Engineer: A glutamate sits on a strand beside a hydrophobic patch of our target, a ParE-like toxin from an actinomycete ParDE toxin-antitoxin system. The binder is a nanobody, numbered sequentially along its chain.

Target: MTEWTWEYVPDAEQVVGNMAPEIKHDVERLAQGLADAAAVRHLGDAPVAESGVSRLFNHAEGRLILWYMEHRHLRLVFVVRVQYWPVTDEW

Starting binder: EVQLVESGGGLVQAGGSLRLSCAASGSDFSRSWTGWYRQAPGKQRVVVASITQKGKTVYSNSVKGRFTISRDNAKNTVYLQMNSLKPEDTAVYYCWLFNVSLVEYWGQGTQVTVSS

Predicted complex (target, then binder):
Amino acid sequence: MTEWTWEYVPDAEQVVGNMAPEIKHDVERLAQGLADAAAVRHLGDAPVAESGVSRLFNHAEGRLILWYMEHRHLRLVFVVRVQYWPVTDEW
Amino acid sequence: EVQLVESGGGLVQAGGSLRLSCAASGSDFSRSWTGWYRQAPGKQRVVVASITQKGKTVYSNSVKGRFTISRDNAKNTVYLQMNSLKPEDTAVYYCWLFNVSLVEYWGQGTQVTVSS
Repeated sequence: MTEWTWEYVPDAEQVVGNMAPEIKHDVERLAQGLADAAAVRHLGDAPVAESGVSRLFNHAEGRLILWYMEHRHLRLVFVVRVQYWPVTDEW
Repeated sequence: EVQLVESGGGLVQAGGSLRLSCAASGSDFSRSWTGWYRQAPGKQRVVVASITQKGKTVYSNSVKGRFTISRDNAKNTVYLQMNSLKPEDTAVYYCWLFNVSLVEYWGQGTQVTVSS
């Protein structure tokens, strides 16, 4: 099985740099899940002559939305934006 | 305006080696993903090898163990070392680059011909 990985674009500082460590850990877990899912979805795919980059997708889970793209020739998930909604439990 | 210029193609006997180079300009190469495609006569262009900005490499099954992709960020250049060449490796080889603005660029190609 060809393994997929993921990376922040442009970098971790710009995408999640202002987030608490536990939120970053959750983002990393979700991003790896997206990469694993892409590996299954593209299992057995032959290389194609066209661009391997996808449109922009999102994945919402709990209080996180990850905005990502897939590049199937690089076998990479690009995490380009993360949104987090802290719920105020005091309210 | 990003430009990609391939070089290093030519005629080589089966079992031989070639090293392709692709010089990039007009982009921050160190923050790019890049690779090589090839197109044999009458066939679709297919991926040969790719390298991420962090150095992860991906190879097609047909070239694993024979080809090595590498990059030199100081020279804005990606390389493809092709060893143990076979006639089925005959193709036009294209350099490809994807940058942090999520834009893809392609070179004009360089011909590799492997004679038996």

How do they meet?

Analyst: The binder's Trp33 hydrogen-bonds to that glutamate, Glu7, and lies against the target's Val9, Leu74, Leu76 and Phe78. The binder's CDR3 loop covers more of the patch. Every structure and binding outcome here is computed, with nothing measured.

Engineer: The binder's Gln53, in CDR2, only grazes the target's Glu7 and Pro10. Does arginine in its place hold the target more firmly?

Analyst: Yes, far more firmly, by prediction. Arg53 forms a salt bridge with Glu7 and hydrogen-bonds to the target backbone at Tyr8 and Pro10. Its long reach and charged, branched tip probably let it serve all three. This becomes the best design so far.

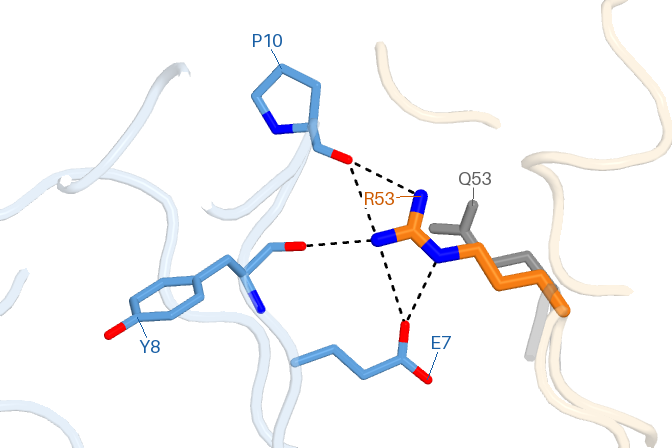
Arginine in place of Gln53 near Glu7, Tyr8 and Pro10, with the old side chain gray, the new one orange and target residues blue. Throughout, dashed lines are the polar contacts of just the one model drawn; the text counts only contacts that most of the models share.

Engineer: Building on that, does isoleucine in place of Phe29 leave affinity intact? This CDR1 residue has no stable target contact.

Analyst: No, predicted affinity drops. Isoleucine makes no lasting contact either, but some interactions shift elsewhere. The ring may help support the loop's shape.

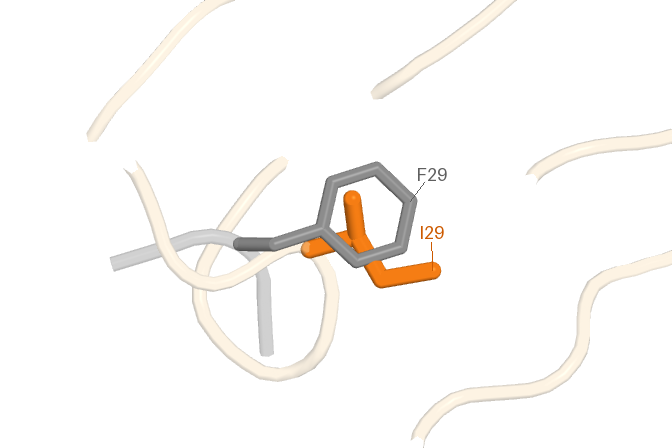
Isoleucine in place of Phe29, with no target residue near enough to draw.

Engineer: Lys56, in CDR2, touches the target's Thr2 and hydrogen-bonds to Thr5 and the backbone of Glu3, Leu74 and Arg75. With methionine in its place, do we keep, gain or lose binding?

Analyst: We likely lose binding. Methionine merely rests against Thr5. It has similar length but no amino group, which presumably costs the hydrogen bonds.

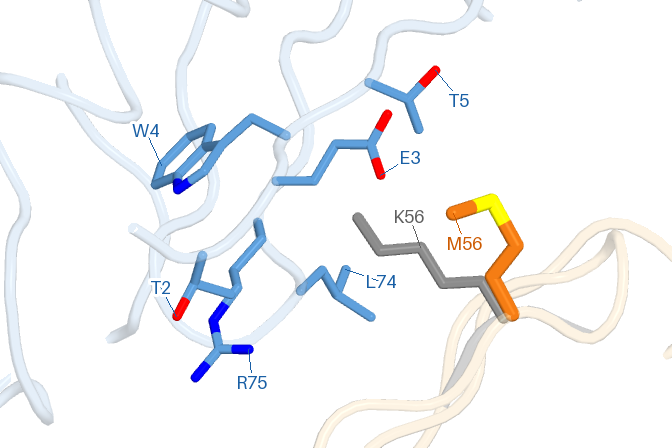
Methionine in place of Lys56, near the target's Glu3, Thr5, Leu74 and Arg75.

Engineer: Does lysine in place of Arg53, which links the target's Glu7, Tyr8 and Pro10, bind more firmly?

Analyst: No, far less firmly in the prediction. Lysine keeps the Pro10 backbone bond but loses the salt bridge and the Tyr8 bond. Positive charge alone seems insufficient without arginine's broad spread of hydrogen-bond donors.

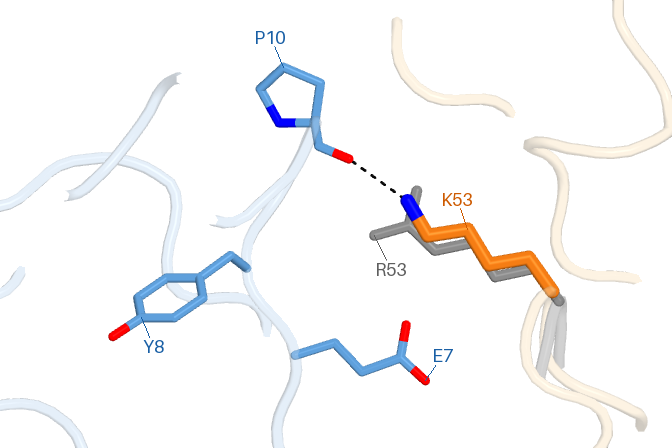
Lysine in place of Arg53, near the target's Glu7, Tyr8 and Pro10.

Engineer: Ser50, in CDR2, hydrogen-bonds to the backbone of the target's His73. Does affinity survive tyrosine in its place?

Analyst: No, predicted affinity falls sharply. Tyrosine touches the target's Leu74 and bonds to its backbone, but the binder shifts, pulling Trp33 off Glu7 and Val9. The ring is probably too bulky here.

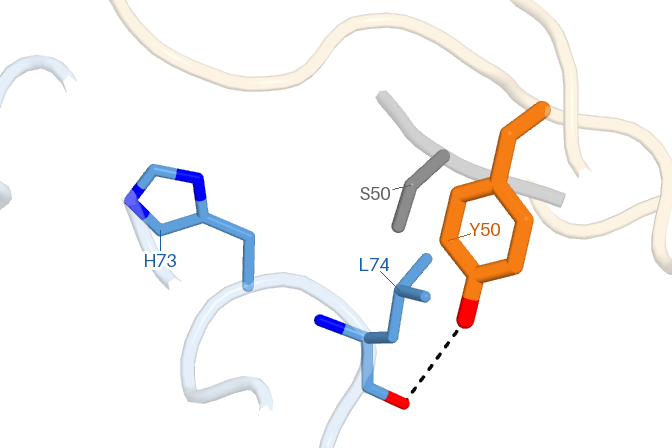
Tyrosine in place of Ser50, near the target's His73 and Leu74.

Engineer: Val100, in CDR3, lies against the target's Pro10. What is expected from tryptophan in its place?

Analyst: A likely loss of binding. Tryptophan still meets Pro10, and the binder's Leu102 picks up the target's Val9 and Phe78. The contacts don't explain the loss, though the large ring may fit awkwardly.

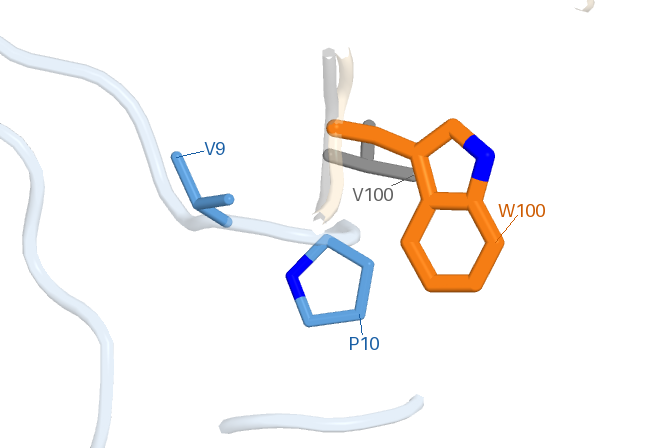
Tryptophan in place of Val100, near the target's Val9 and Pro10.

Engineer: Would threonine in place of Arg53, the salt-bridge partner of the target's Glu7, tighten the hold?

Analyst: No, the modelled hold is much weaker. Threonine hydrogen-bonds to Glu7, but it is neutral and apparently too short to reach the Tyr8 and Pro10 backbone.

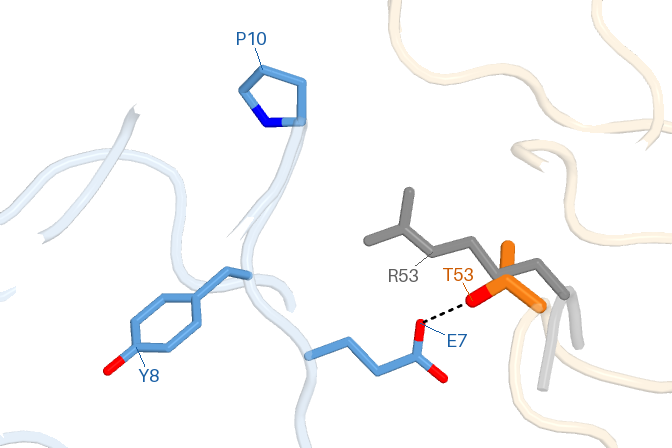
Threonine in place of Arg53, near the target's Glu7, Tyr8 and Pro10.

Engineer: The binder's Ile51, in CDR2, just brushes the target's Leu74. Does valine in its place leave affinity intact?

Analyst: Yes, predicted affinity is about the same. Valine brushes Leu74 too, and this similar branched side chain probably fills the same role. Isoleucine stays.

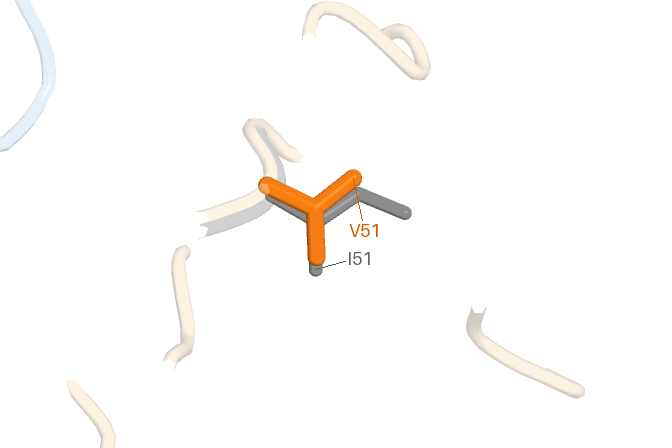
Valine in place of Ile51, with no target residue near enough to draw.

Engineer: With isoleucine in place of Arg53, which bonds to the target's Glu7, Tyr8 and Pro10, do we keep, gain or lose binding?

Analyst: We likely lose a great deal. Isoleucine finds no lasting contact, as one might expect of a hydrocarbon facing a carboxylate and polar backbone.

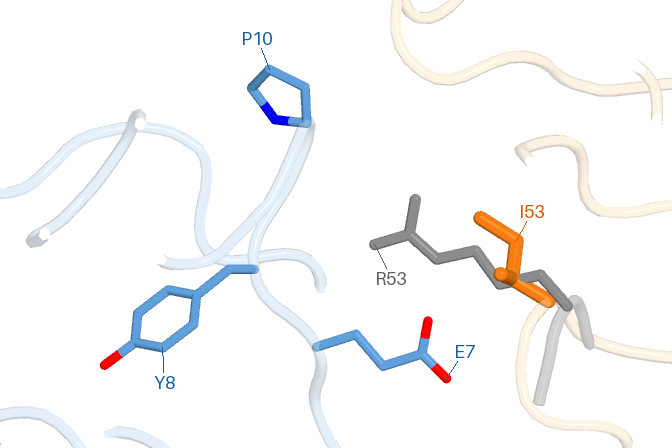
Isoleucine in place of Arg53, near the target's Glu7, Tyr8 and Pro10.

Engineer: Does alanine in place of Val100, which rests on the target's Pro10, give firmer binding?

Analyst: No, it is predicted to be less firm. Alanine only skims the target's Val9 and Pro10. With tryptophan also worse, this spot seems to prefer a medium-sized side chain.

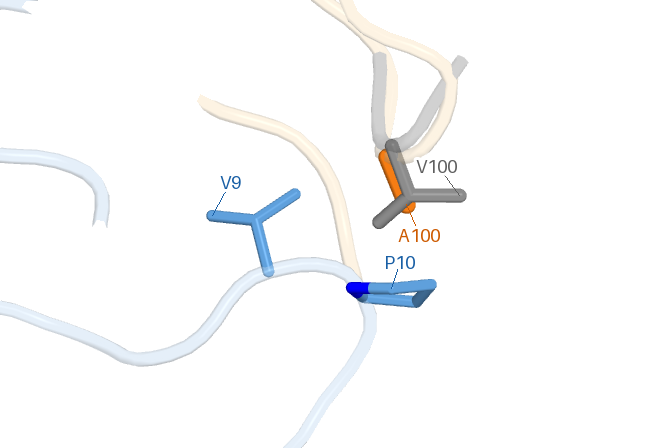
Alanine in place of Val100, near the target's Val9 and Pro10.

Engineer: Is affinity preserved with glutamate in place of Arg53, which pairs with the target's Glu7?

Analyst: No, predicted affinity drops steeply. The binder has no reliable placement, so its contacts can't be read. Repulsion from Glu7 is a plausible contributor.

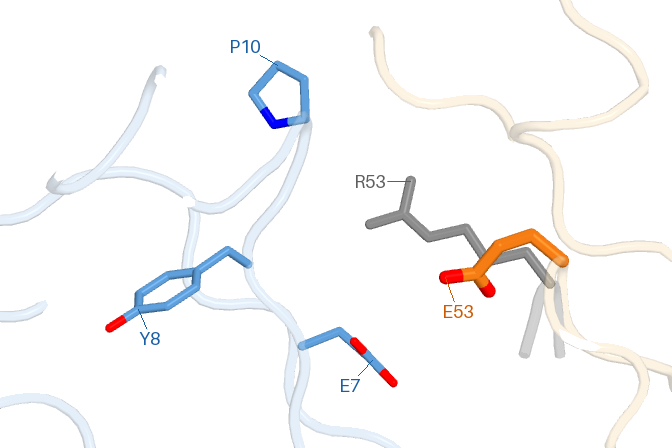
Glutamate in place of Arg53, with the target's Glu7, Tyr8 and Pro10.

Engineer: Arg31, in CDR1, forms a salt bridge with the target's Asp11. How does asparagine in its place fare?

Analyst: It is likely to keep about the same binding, although the bridge goes and no stable contact replaces it. Perhaps water competes well for this charge pair, leaving it worth little. Arginine stays.

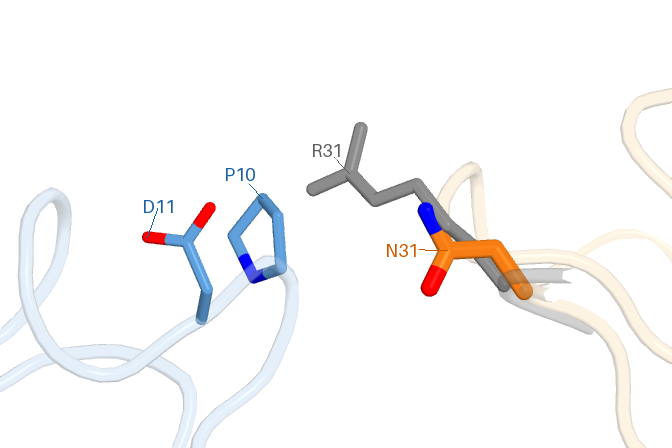
Asparagine in place of Arg31, near the target's Pro10 and Asp11.

Engineer: Glu104, in CDR3, hydrogen-bonds to the target's Ser51. Does aspartate in its place bind more firmly?

Analyst: Yes, more firmly, as modelled. Aspartate makes no lasting contact, while the binder's Leu102 gains one with the target's Phe78. The shorter side chain may let CDR3 settle differently, but that contact also appears in weaker designs, so the cause is uncertain. With Arg53 and Asp104, this is now the best design so far.

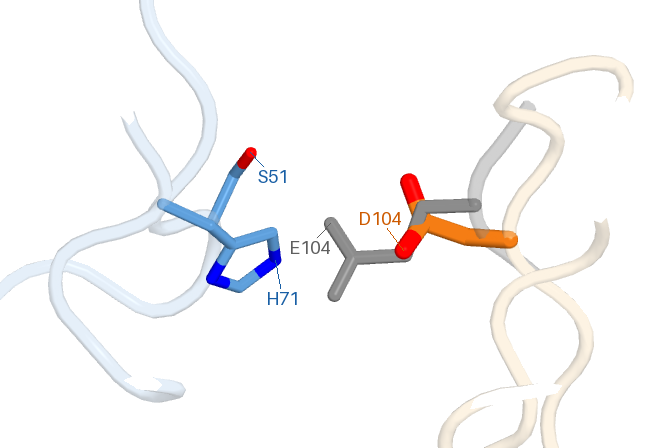
Aspartate in place of Glu104, near the target's Ser51 and His71.

Engineer: From there, does tryptophan in place of Arg53, still bonded to the target's Glu7, Tyr8 and Pro10, leave affinity intact?

Analyst: No, predicted affinity falls a long way, and no dependable binding arrangement emerges. A rigid, neutral ring presumably cannot reproduce arginine's polar network.

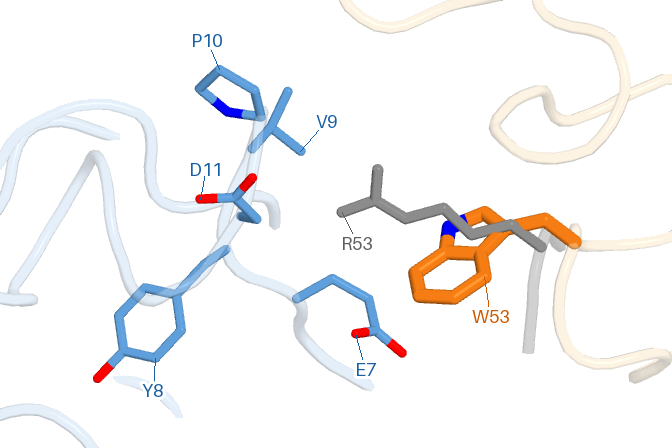
Tryptophan in place of Arg53, with the target's stretch from Glu7 to Asp11.

Engineer: Val58, in CDR2, sits against the target's Leu74 and Arg75. Does arginine in its place keep, gain or lose binding?

Analyst: It is likely to lose a lot. Arg58 bonds to the target backbone at Glu3 and Leu74, but brings its positive charge close to Arg75. The binder's Ser50 loses its His73 bond, and Lys56 its bonds to Glu3 and Thr5. Repulsion and crowding probably outweigh the additions.

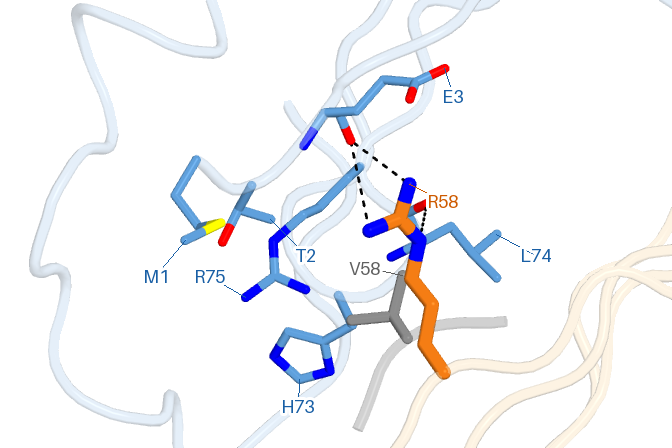
Arginine in place of Val58, near the target's Glu3, His73, Leu74 and Arg75.

Engineer: Lys54, in CDR2, leans on the target's Glu7. Is the hold firmer with arginine in its place?

Analyst: No, about as firm by prediction. Arginine also leans on Glu7 without forming a salt bridge, so either long side chain seems to serve. Lysine stays.

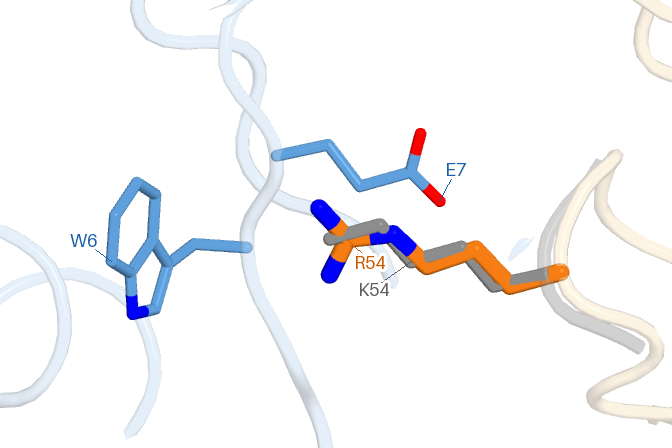
Arginine in place of Lys54, near the target's Trp6 and Glu7.

Engineer: Does affinity hold with tyrosine in place of the binder's Ile51, which grazes the target's Leu74?

Analyst: No, predicted affinity drops. Tyrosine has no stable target contact, though the binder's Thr52 now meets the target's Leu76. Since valine is tolerated, the larger ring may disturb the binder's own packing.

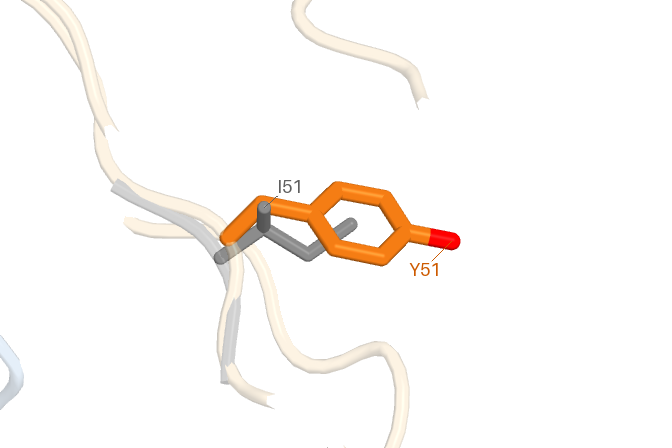
Tyrosine in place of Ile51, with no target residue near enough to draw.

Engineer: With Asp104 present, what is expected from isoleucine in place of Arg53, the partner of the target's Glu7, Tyr8 and Pro10?

Analyst: A large loss of binding is likely again. Isoleucine scarcely reaches Glu7, and Asp104 apparently cannot compensate for the missing polar bonds.

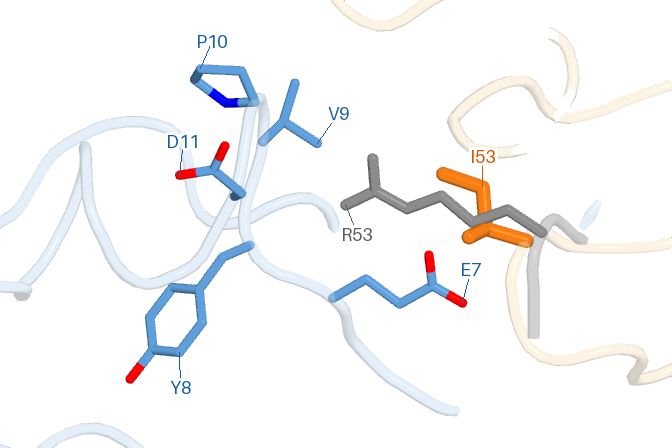
Isoleucine in place of Arg53 in the Asp104 design, near the target's stretch from Glu7 to Asp11.

Engineer: Does leucine in place of Val58, which rests on the target's Leu74 and Arg75, bind more firmly?

Analyst: No, less firmly in the prediction. Leucine keeps both contacts, but the binder's Lys56 loses its bond to the Leu74 backbone. As with arginine, a longer side chain seems to crowd that neighbor.

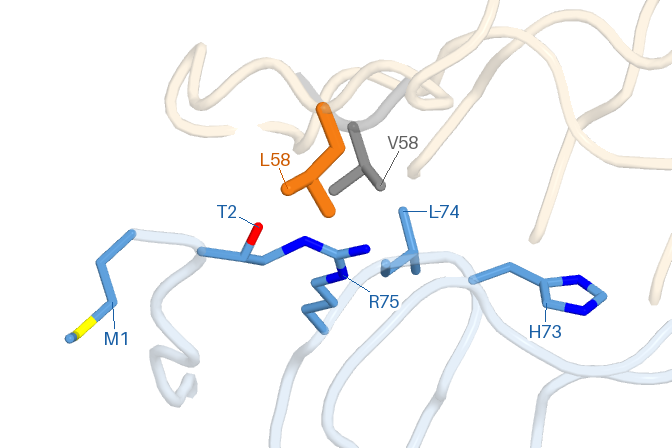
Leucine in place of Val58, near the target's His73, Leu74 and Arg75.

Engineer: Which design is best overall?

Analyst: The one with two mutations, arginine in place of Gln53 and aspartate in place of Glu104. It is predicted to bind far better than the start, with a confidently modelled interface.

Best design: EVQLVESGGGLVQAGGSLRLSCAASGSDFSRSWTGWYRQAPGKQRVVVASITRKGKTVYSNSVKGRFTISRDNAKNTVYLQMNSLKPEDTAVYYCWLFNVSLVDYWGQGTQVTVSS

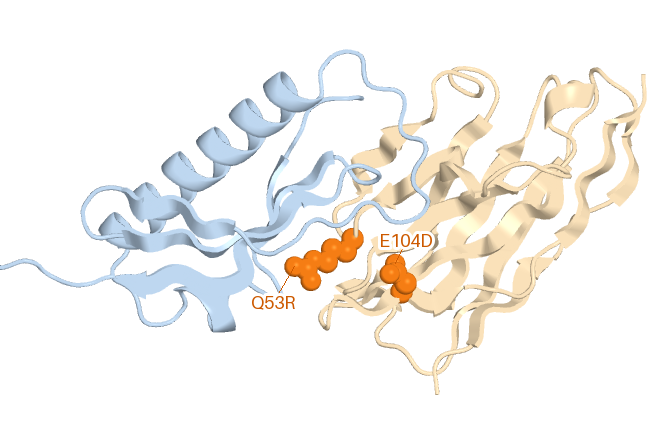
The whole final complex, with the target pale blue, the binder pale orange and the mutated side chains, Arg53 and Asp104, as orange spheres.

Engineer: So what does this target want from a binder?

Analyst: The predictions favor two polar anchors around a hydrophobic center. Arginine at binder position 53 engages the target's Glu7 and the Tyr8 and Pro10 backbone, and every alternative tried is far worse. Lysine at 56 links the target's Thr5 and nearby backbone, which methionine cannot do.

The binder's Trp33, Trp96, Phe98 and Leu102 cover the patch around the target's Met69, Leu74 and Phe78, while framework residues Tyr37 and Val47 meet the target's His73. No mutation tests those six, so their importance is inferred from contacts.

Elsewhere on the binder, the predictions favor a small serine at 50, valine at 58 and 100, phenylalanine at 29 and aspartate at 104. They tolerate asparagine at 31, valine at 51 and arginine at 54. They argue against bulky rings at 50, 51 and 100, trimming 100 to alanine, and longer side chains at 58, especially a positive one beside the target's Arg75.